# Mutating a nanobody against an RNase A-like domain

The target is an RNase A-like domain-containing protein from Enterobacterales.

Target sequence: MARHIGQTDEQMIARLGVPKAPARASTFYNIRHAELLISDALSVKGHQIESALKYMQPGSRLRLDHRFNISTGRYIDKGTTSFKKSFGLRVIIEAKKLGDKTYYIVTAYPVP

Starting nanobody, numbered sequentially along its chain: EVQLVESGGGLVQAGGSLRLSCVASGITLGLSLNAWYRQPPGNERDWVATIARGRTAYADSVKGRFTVSRDNAKNTLYLQMNSLEPEDTATYYCWDQKNNIWGQGTLVTVSS

Backbone model:
């Protein structure tokens, strides 16, 4: 998550300039905004998460994609020069205990 | 009819303060995220502050100077702006995530 919070243009360009760089770099505006966005997304998806966790093995992961109608952050695609505002959020959660409905957040980052 | 109406903008000297209000009708604020954005002359709309339940987040440029709050009884979102600087000059918009609506905006001009 640190790579996705409050990154400058220079930091994101640097992430794209290394061998095996990702196709996109993205950042939330700051940690408090990221926490609000993640909390809202997890609340909205509560039933989906609960249902999935019922049968997930401990350590298995679930990808959650959520759309907002406000910007979630900024991103730049590899090979381009323009930063754009993101309106999506991706959260990866990991099941803690079978049937317990508990999990932790592995990572979260803005997506287009 | 569903709408958000901002007020409280105007001309103020640098170092001064203003309080913006955003009154909602036809919807209830606070069921999801609410936010303030601003559009400086000739620029895109930028994030200023977000509130969800009692948690807040601020753009780095306004942190410590601006405070977002909500009065549930009055169905009103506020933005208290202190220590205003000329770069705070913009049209300020409130926004509601649940209904995906913006207000009409209120102009704030900060003079040197």
């Amino acid at each position: 998550m640190a790579r996705h919070i409050g990154q400058t243009d220079e930091q994101m360009i640097a992430r794209l300039g290394v061998p095996k760089a990702p196709a996109r770099a993205s950042t939330f505006y700051n940690i408090r905004h990221a926490e609000l966005l993640i909390s809202d997304a997890l609340s909205v998806k509560g039933h989906q998460i609960e249902s999935a966790l019922k049968y997930m093995q401990p350590g298995s992961r679930l990808r959650l994609d959520h759309r907002f109608n406000i910007s979630t952050g900024r991103y730049i695609d590899k090979g381009t020069t323009s930063f754009k505002k993101s309106f999506g959020l991706r959260v990866i959660i990991e099941a803690k205990k079978l049937g317990d409905k508990t999990y932790y957040i592995v990572t979260a980052y803005p997506v287009p | 009819e569903v709408q958000l109406v901002e007020s409280g903008g105007g001309l103020v000297q640098a170092g001064g303060s203003l309080r913006l209000s955003c009154v909602a009708s036809g919807i209830t604020l606070g069921l999801s995220l609410n936010a303030w954005y601003r559009q400086p002359p000739g620029n895109e709309r930028d994030w200023v502050a977000t509130i969800a339940r009692g948690r807040t987040a601020y753009a780095d440029s306004v942190k410590g100077r601006f405070t977002v709050s909500r009065d549930n009884a009055k169905n009103t979102l506020y933005l208290q702006m202190n220590s205003l600087e000329p770069e705070d000059t913009a049209t300020y918009y409130c926004w509601d995530q649940k209904n995906n609506i913006w207000g009409q905006g209120t102009l704030v001009t900060v003079s040197s």

All structures and binding effects here are computed, not measured, and may be mistaken.

## Step 1: Positions 31 and 98

The binder's leucine 31 (CDR1) changes to lysine, and lysine 98 (CDR3) to tyrosine. Neither original residue touches the target consistently.

The variant is predicted to bind less strongly. It has no reliable pose, so contacts cannot explain why.

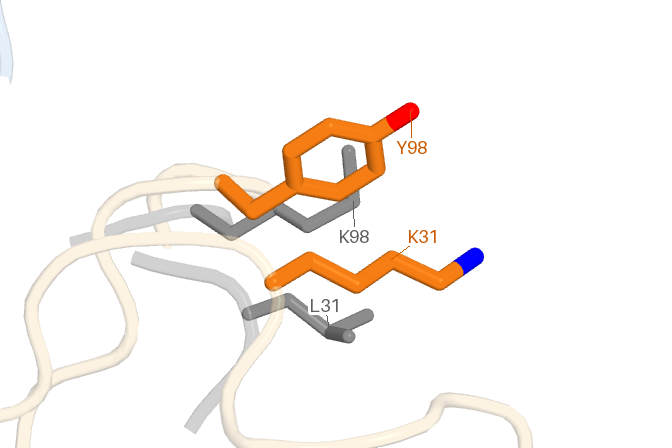
Leucine 31 to lysine and lysine 98 to tyrosine, with old side chains gray, new ones orange, and no target residues (blue elsewhere) near enough to draw. In every panel, a dashed line is a polar contact in that particular model; only those that persist from model to model count as bonds in the text.

## Step 2: Positions 50 and 52

In CDR2, threonine 50 changes to tyrosine and alanine 52 to valine. Thr50 hydrogen-bonds to target His33 and rests against it and Leu36, which Ala52 grazes.

Compared with the running best, the pair produces much looser predicted binding. No convincing pose emerges; the bulky tyrosine may not fit against the target helix.

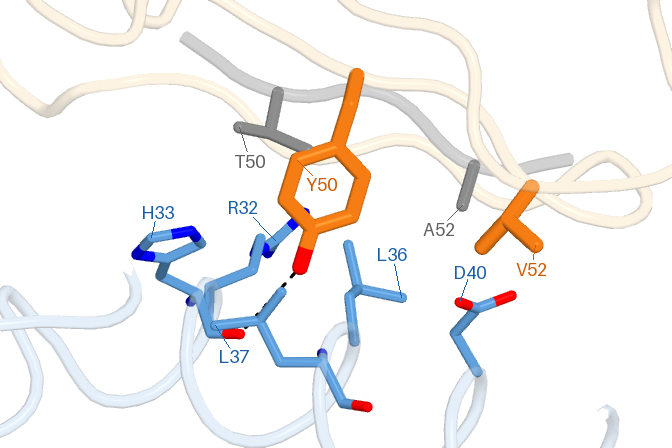
Threonine 50 to tyrosine and alanine 52 to valine, near target His33, Leu36 and Asp40.

## Step 3: Positions 56 and 100

Threonine 56 (CDR2), which brushes target Arg32 and Leu36, changes to asparagine. Asparagine 100 (CDR3), lying against target Asn69, changes to alanine.

Computed binding is essentially unaltered, and neither mutation is kept. Asn56 gains a backbone hydrogen bond to Arg32 while Ala100 scarcely reaches Asn69, perhaps an even trade.

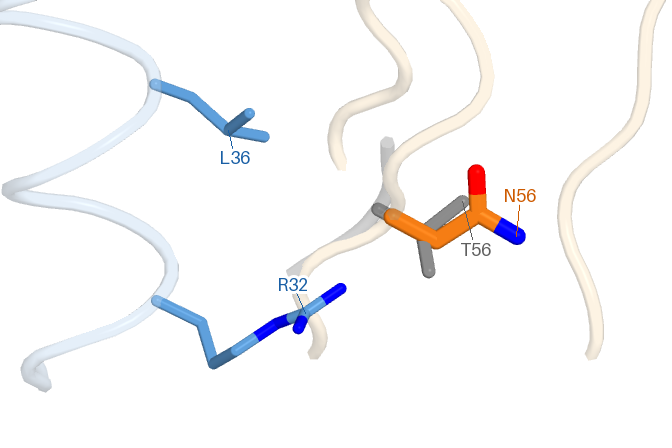
Threonine 56 to asparagine, beside target Arg32 and Leu36.

## Step 4: Positions 57 and 95

Alanine 57 (CDR2), against target Arg32 and His33, changes to threonine. Tryptophan 95 (CDR3), against target Asn69 and Ile70, changes to leucine.

This binder far outperforms the running best in predicted binding and replaces it. Thr57 adds a hydrogen bond to target Asn30. Leu95 touches only Ile70, which binder Leu33 and Ala35 now also reach. Removing the large ring may let the surfaces settle closer, though either mutation could be responsible.

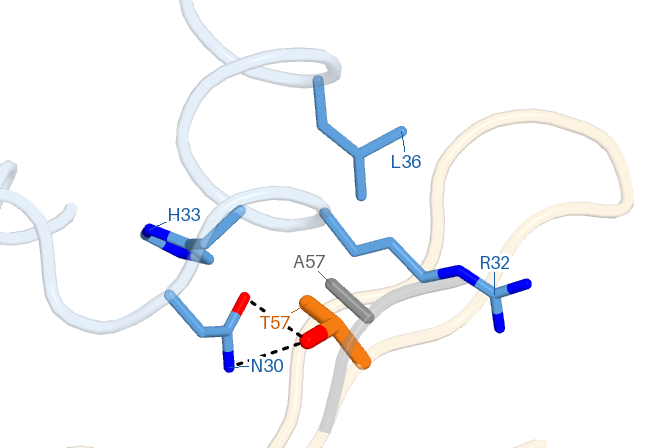
Alanine 57 to threonine, among target Asn30, Arg32 and His33.

## Step 5: Positions 33 and 55

Leucine 33 (CDR1) changes to arginine, and arginine 55 (CDR2) to leucine. Leu33 nestles among target Leu36, Asp40, Phe68 and Ile70; Arg55 leans on Leu36.

Modelled against the target, the variant appears to bind far more weakly. Its pose is uncertain, but a charge in Leu33's mostly hydrophobic site is plausibly costly.

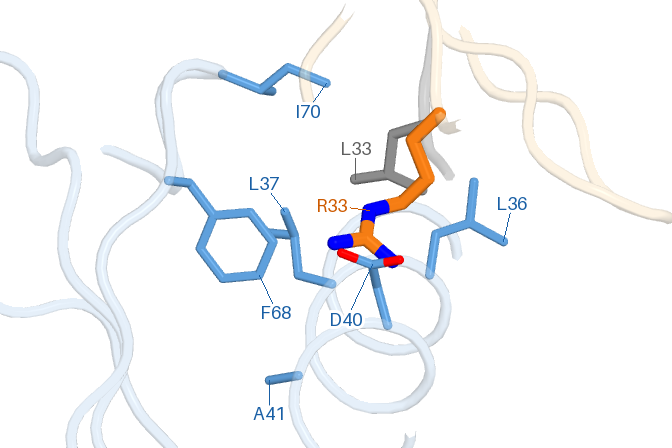
Leucine 33 to arginine, overlaid on the earlier pose near target Leu36, Asp40, Phe68 and Ile70.

## Step 6: Positions 33 and 58

Leucine 33 again changes to arginine in that site, now alongside tyrosine 58 to isoleucine. Tyr58 (CDR2) makes a backbone hydrogen bond to target Asn30.

This variant is expected to bind much less strongly, again without a dependable pose. The shared arginine is the likeliest cause, although it is never tested alone.

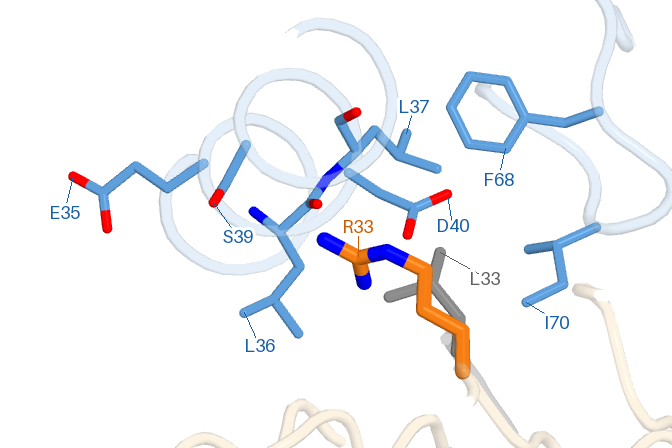
Leucine 33 to arginine, overlaid on the earlier pose beside target Leu36, Asp40 and Phe68.

## Step 7: Positions 95 and 100

Leucine 95, against target Ile70, changes to histidine. Asparagine 100, now hydrogen-bonded to target Asn69, changes to alanine.

Together they produce much looser predicted binding. His95 bonds to Asn69's backbone, but Ala100 cannot keep its predecessor's bond, and binder Ala35 loses Ile70. Since step 3 tolerated Ala100 in another background, the ring at 95 may be the larger problem.

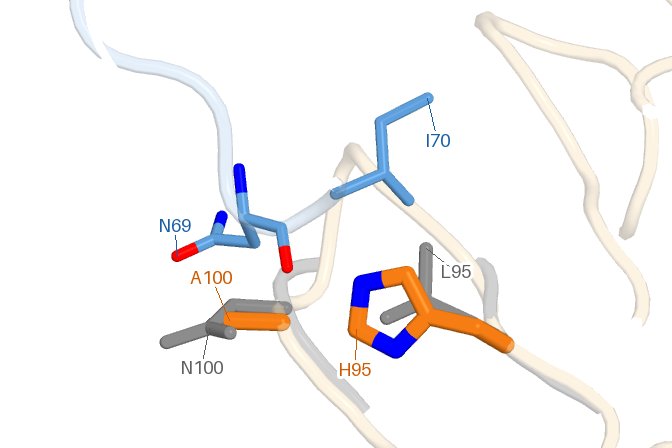
Leucine 95 to histidine and asparagine 100 to alanine, beside target Asn69 and Ile70.

## Step 8: Positions 52 and 57

Alanine 52, now against target Leu36, changes to lysine. Threonine 57, hydrogen-bonded to target Asn30, reverts to alanine.

The computed result is tighter binding, making this the running best. Lys52 forms a salt bridge with target Asp40, the likely source of the gain. Ala57 still touches Arg32 and His33, and the Asn30 bond seems dispensable, which suggests Leu95 mattered more in step 4.

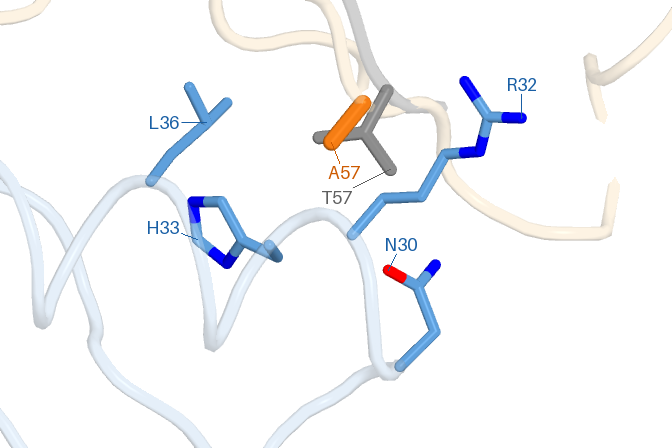
Threonine 57 to alanine, near target Asn30, Arg32 and His33.

## Step 9: Positions 32 and 50

Serine 32 (CDR1) changes to asparagine, and threonine 50 to alanine. Their hydroxyls hydrogen-bond to target Asp40 and His33, respectively.

This binder underperforms the running best in predicted binding. Both bonds vanish, and Ala50 only skims His33 and Leu36. A new salt bridge from binder Asp46 to target Lys85 apparently cannot compensate.

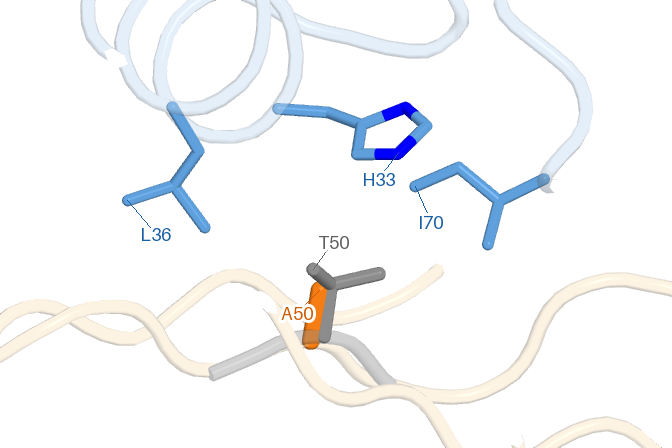
Threonine 50 to alanine, beside target His33 and Leu36.

## Step 10: Positions 33 and 55

Leucine 33, in its hydrophobic site, changes to histidine. Arginine 55, now salt-bridged to target Glu35, changes to glutamine.

In the model, the variant looks like a far weaker binder, with no trustworthy pose. A polar ring may suit the site poorly, and glutamine lacks the charge for a salt bridge.

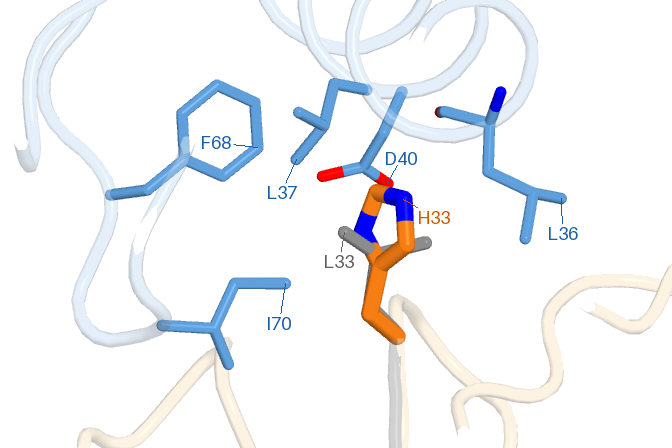
Leucine 33 to histidine, overlaid on the earlier pose near target Leu36, Phe68 and Ile70.

## Step 11: Positions 50 and 55

Threonine 50, against target His33 and Leu36, changes to serine. Arginine 55, paired with target Glu35, changes to lysine.

The variant is predicted to bind less strongly. Ser50 preserves the His33 hydrogen bond but loses the packing, presumably for want of threonine's methyl group. Lys55 forms no bridge to Glu35. Even conservative mutations can remove useful contacts.

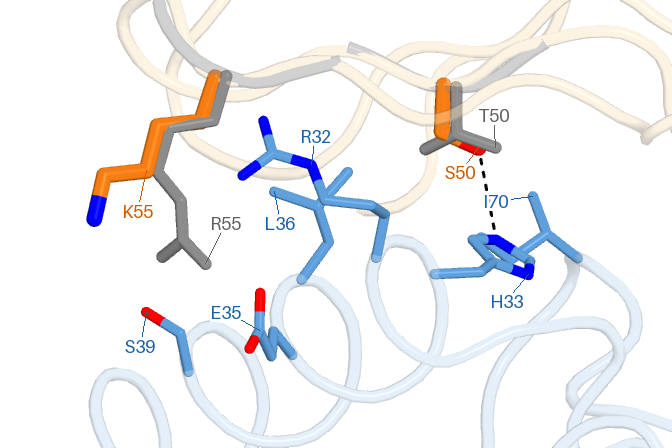
Threonine 50 to serine and arginine 55 to lysine, near target His33, Glu35 and Leu36.

## Step 12: Positions 52 and 95

Lysine 52, paired with target Asp40, changes to leucine. Leucine 95, against target Ile70, reverts to tryptophan.

These mutations produce much looser predicted binding. Leu52 touches Asp40 but offers no charge. Trp95 reaches Asn69 and Ile70 while binder Gln97 loses its hydrogen bonds to both, possibly through crowding.

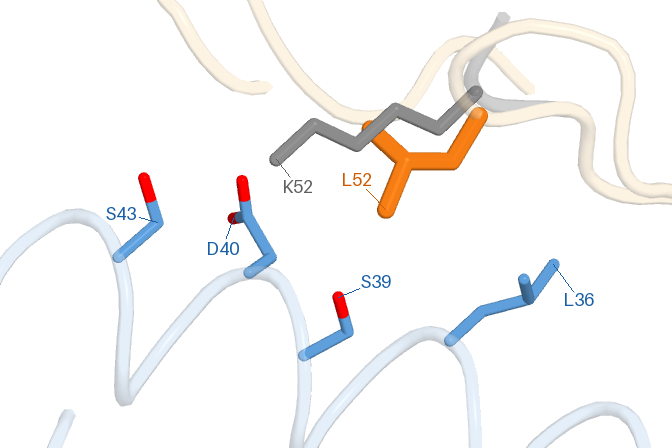
Lysine 52 to leucine, beside target Ser39 and Asp40.

## Step 13: Positions 33 and 57

Leucine 33, among target Leu36, Asp40, Phe68 and Ile70, changes to tyrosine. Alanine 57, against target Arg32 and His33, changes to serine.

Computed binding is far weaker, and the pose is unresolved. Because position 57 accommodates threonine, an oversized Tyr33 seems likelier to be responsible than the serine.

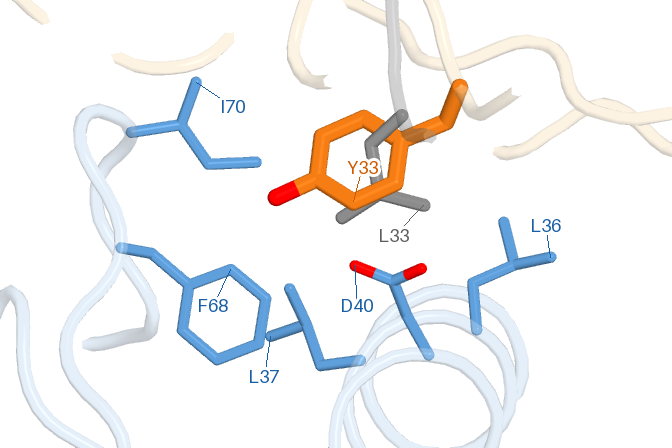
Leucine 33 to tyrosine, overlaid on the earlier pose near target Leu36, Phe68 and Ile70.

## Step 14: Positions 33 and 58

Leucine 33, in the same site, changes to proline. Tyrosine 58, whose backbone bonds to target Asn30, changes to arginine.

This binder falls far below the running best in predicted binding. It docks differently, and neither new residue holds a steady contact. Proline may distort CDR1 as well as removing leucine's packing.

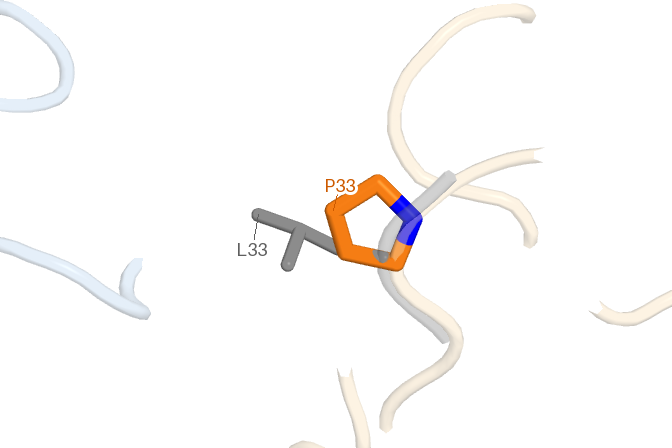
Leucine 33 to proline, with the old binder overlaid on the new pose and no target residue within drawing distance.

## Step 15: Positions 52 and 95

Lysine 52, salt-bridged to target Asp40, changes to arginine. Leucine 95, against target Ile70, changes to aspartate.

The modelled variant appears to bind more strongly and becomes the running best. Arg52 keeps the bridge and also lies against target Ser39 and Asp40. Asp95 still touches Ile70 and hydrogen-bonds to Asn69. Either gain may outweigh binder Tyr37's lost bonds to target Ser71. Meanwhile, binder Asp46 replaces Glu44 as the partner of target Lys85.

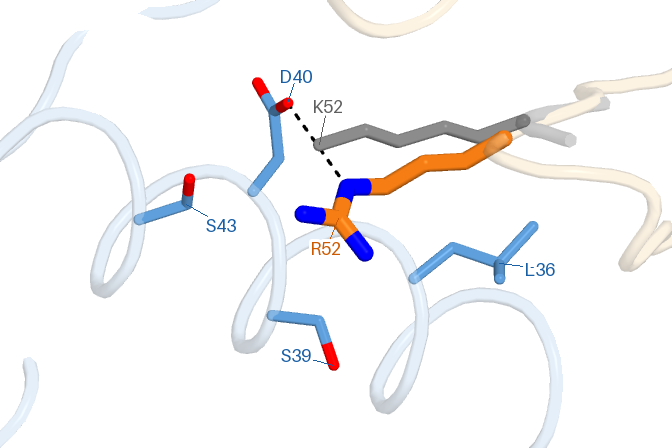
Lysine 52 to arginine, beside target Ser39 and Asp40.

## Step 16: Positions 31 and 95

Leucine 31, with no steady target contact, changes to lysine. Aspartate 95, touching target Asn69 and Ile70, changes to isoleucine.

The variant is expected to bind about as strongly, and is not kept. Ile95 touches only Ile70, but Tyr37 regains its Ser71 bonds, perhaps balancing the loss. Lys31 remains unengaged, hinting that Tyr98 caused the drop in step 1.

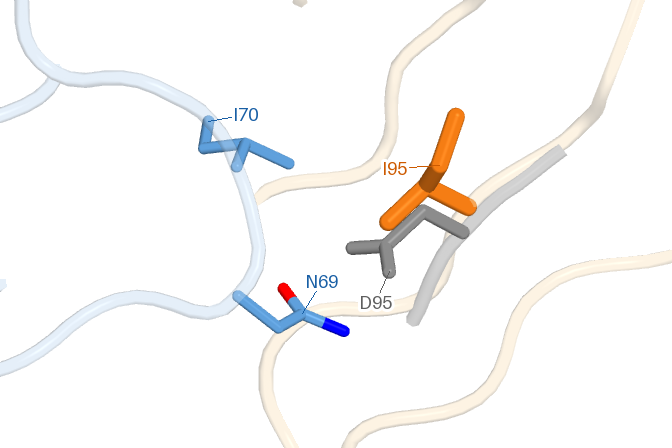
Aspartate 95 to isoleucine, beside target Asn69 and Ile70.

## What the predictions favor

The best design comes from step 15. It differs from the start by alanine 52 to arginine and tryptophan 95 to aspartate, and is predicted to bind far better, with a confidently modelled interface.

Final sequence: EVQLVESGGGLVQAGGSLRLSCVASGITLGLSLNAWYRQPPGNERDWVATIRRGRTAYADSVKGRFTVSRDNAKNTLYLQMNSLEPEDTATYYCDDQKNNIWGQGTLVTVSS

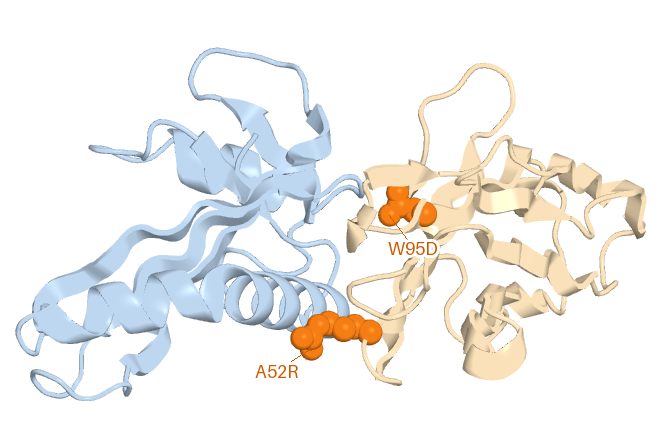
The final complex, with the target pale blue, the binder pale orange and the changed side chains as orange spheres.

Every step pairs two mutations, so individual preferences are inferences. Along the target's helix, the predictions favor a positive residue at binder position 52 facing Asp40, with arginine in the best design. They also favor keeping Ser32 for Asp40, Arg55 for Glu35, and Thr50 for both bonding to His33 and packing against Leu36.

Binder position 33 appears to need leucine's hydrophobic fit against target Leu36 and Phe68: every variant with arginine, histidine, tyrosine or proline there fares far worse. Beside target Asn69 and Ile70, position 95 seems to care more about shape than charge. The predictions favor aspartate, isoleucine or leucine there, and avoiding the rings of tryptophan and histidine.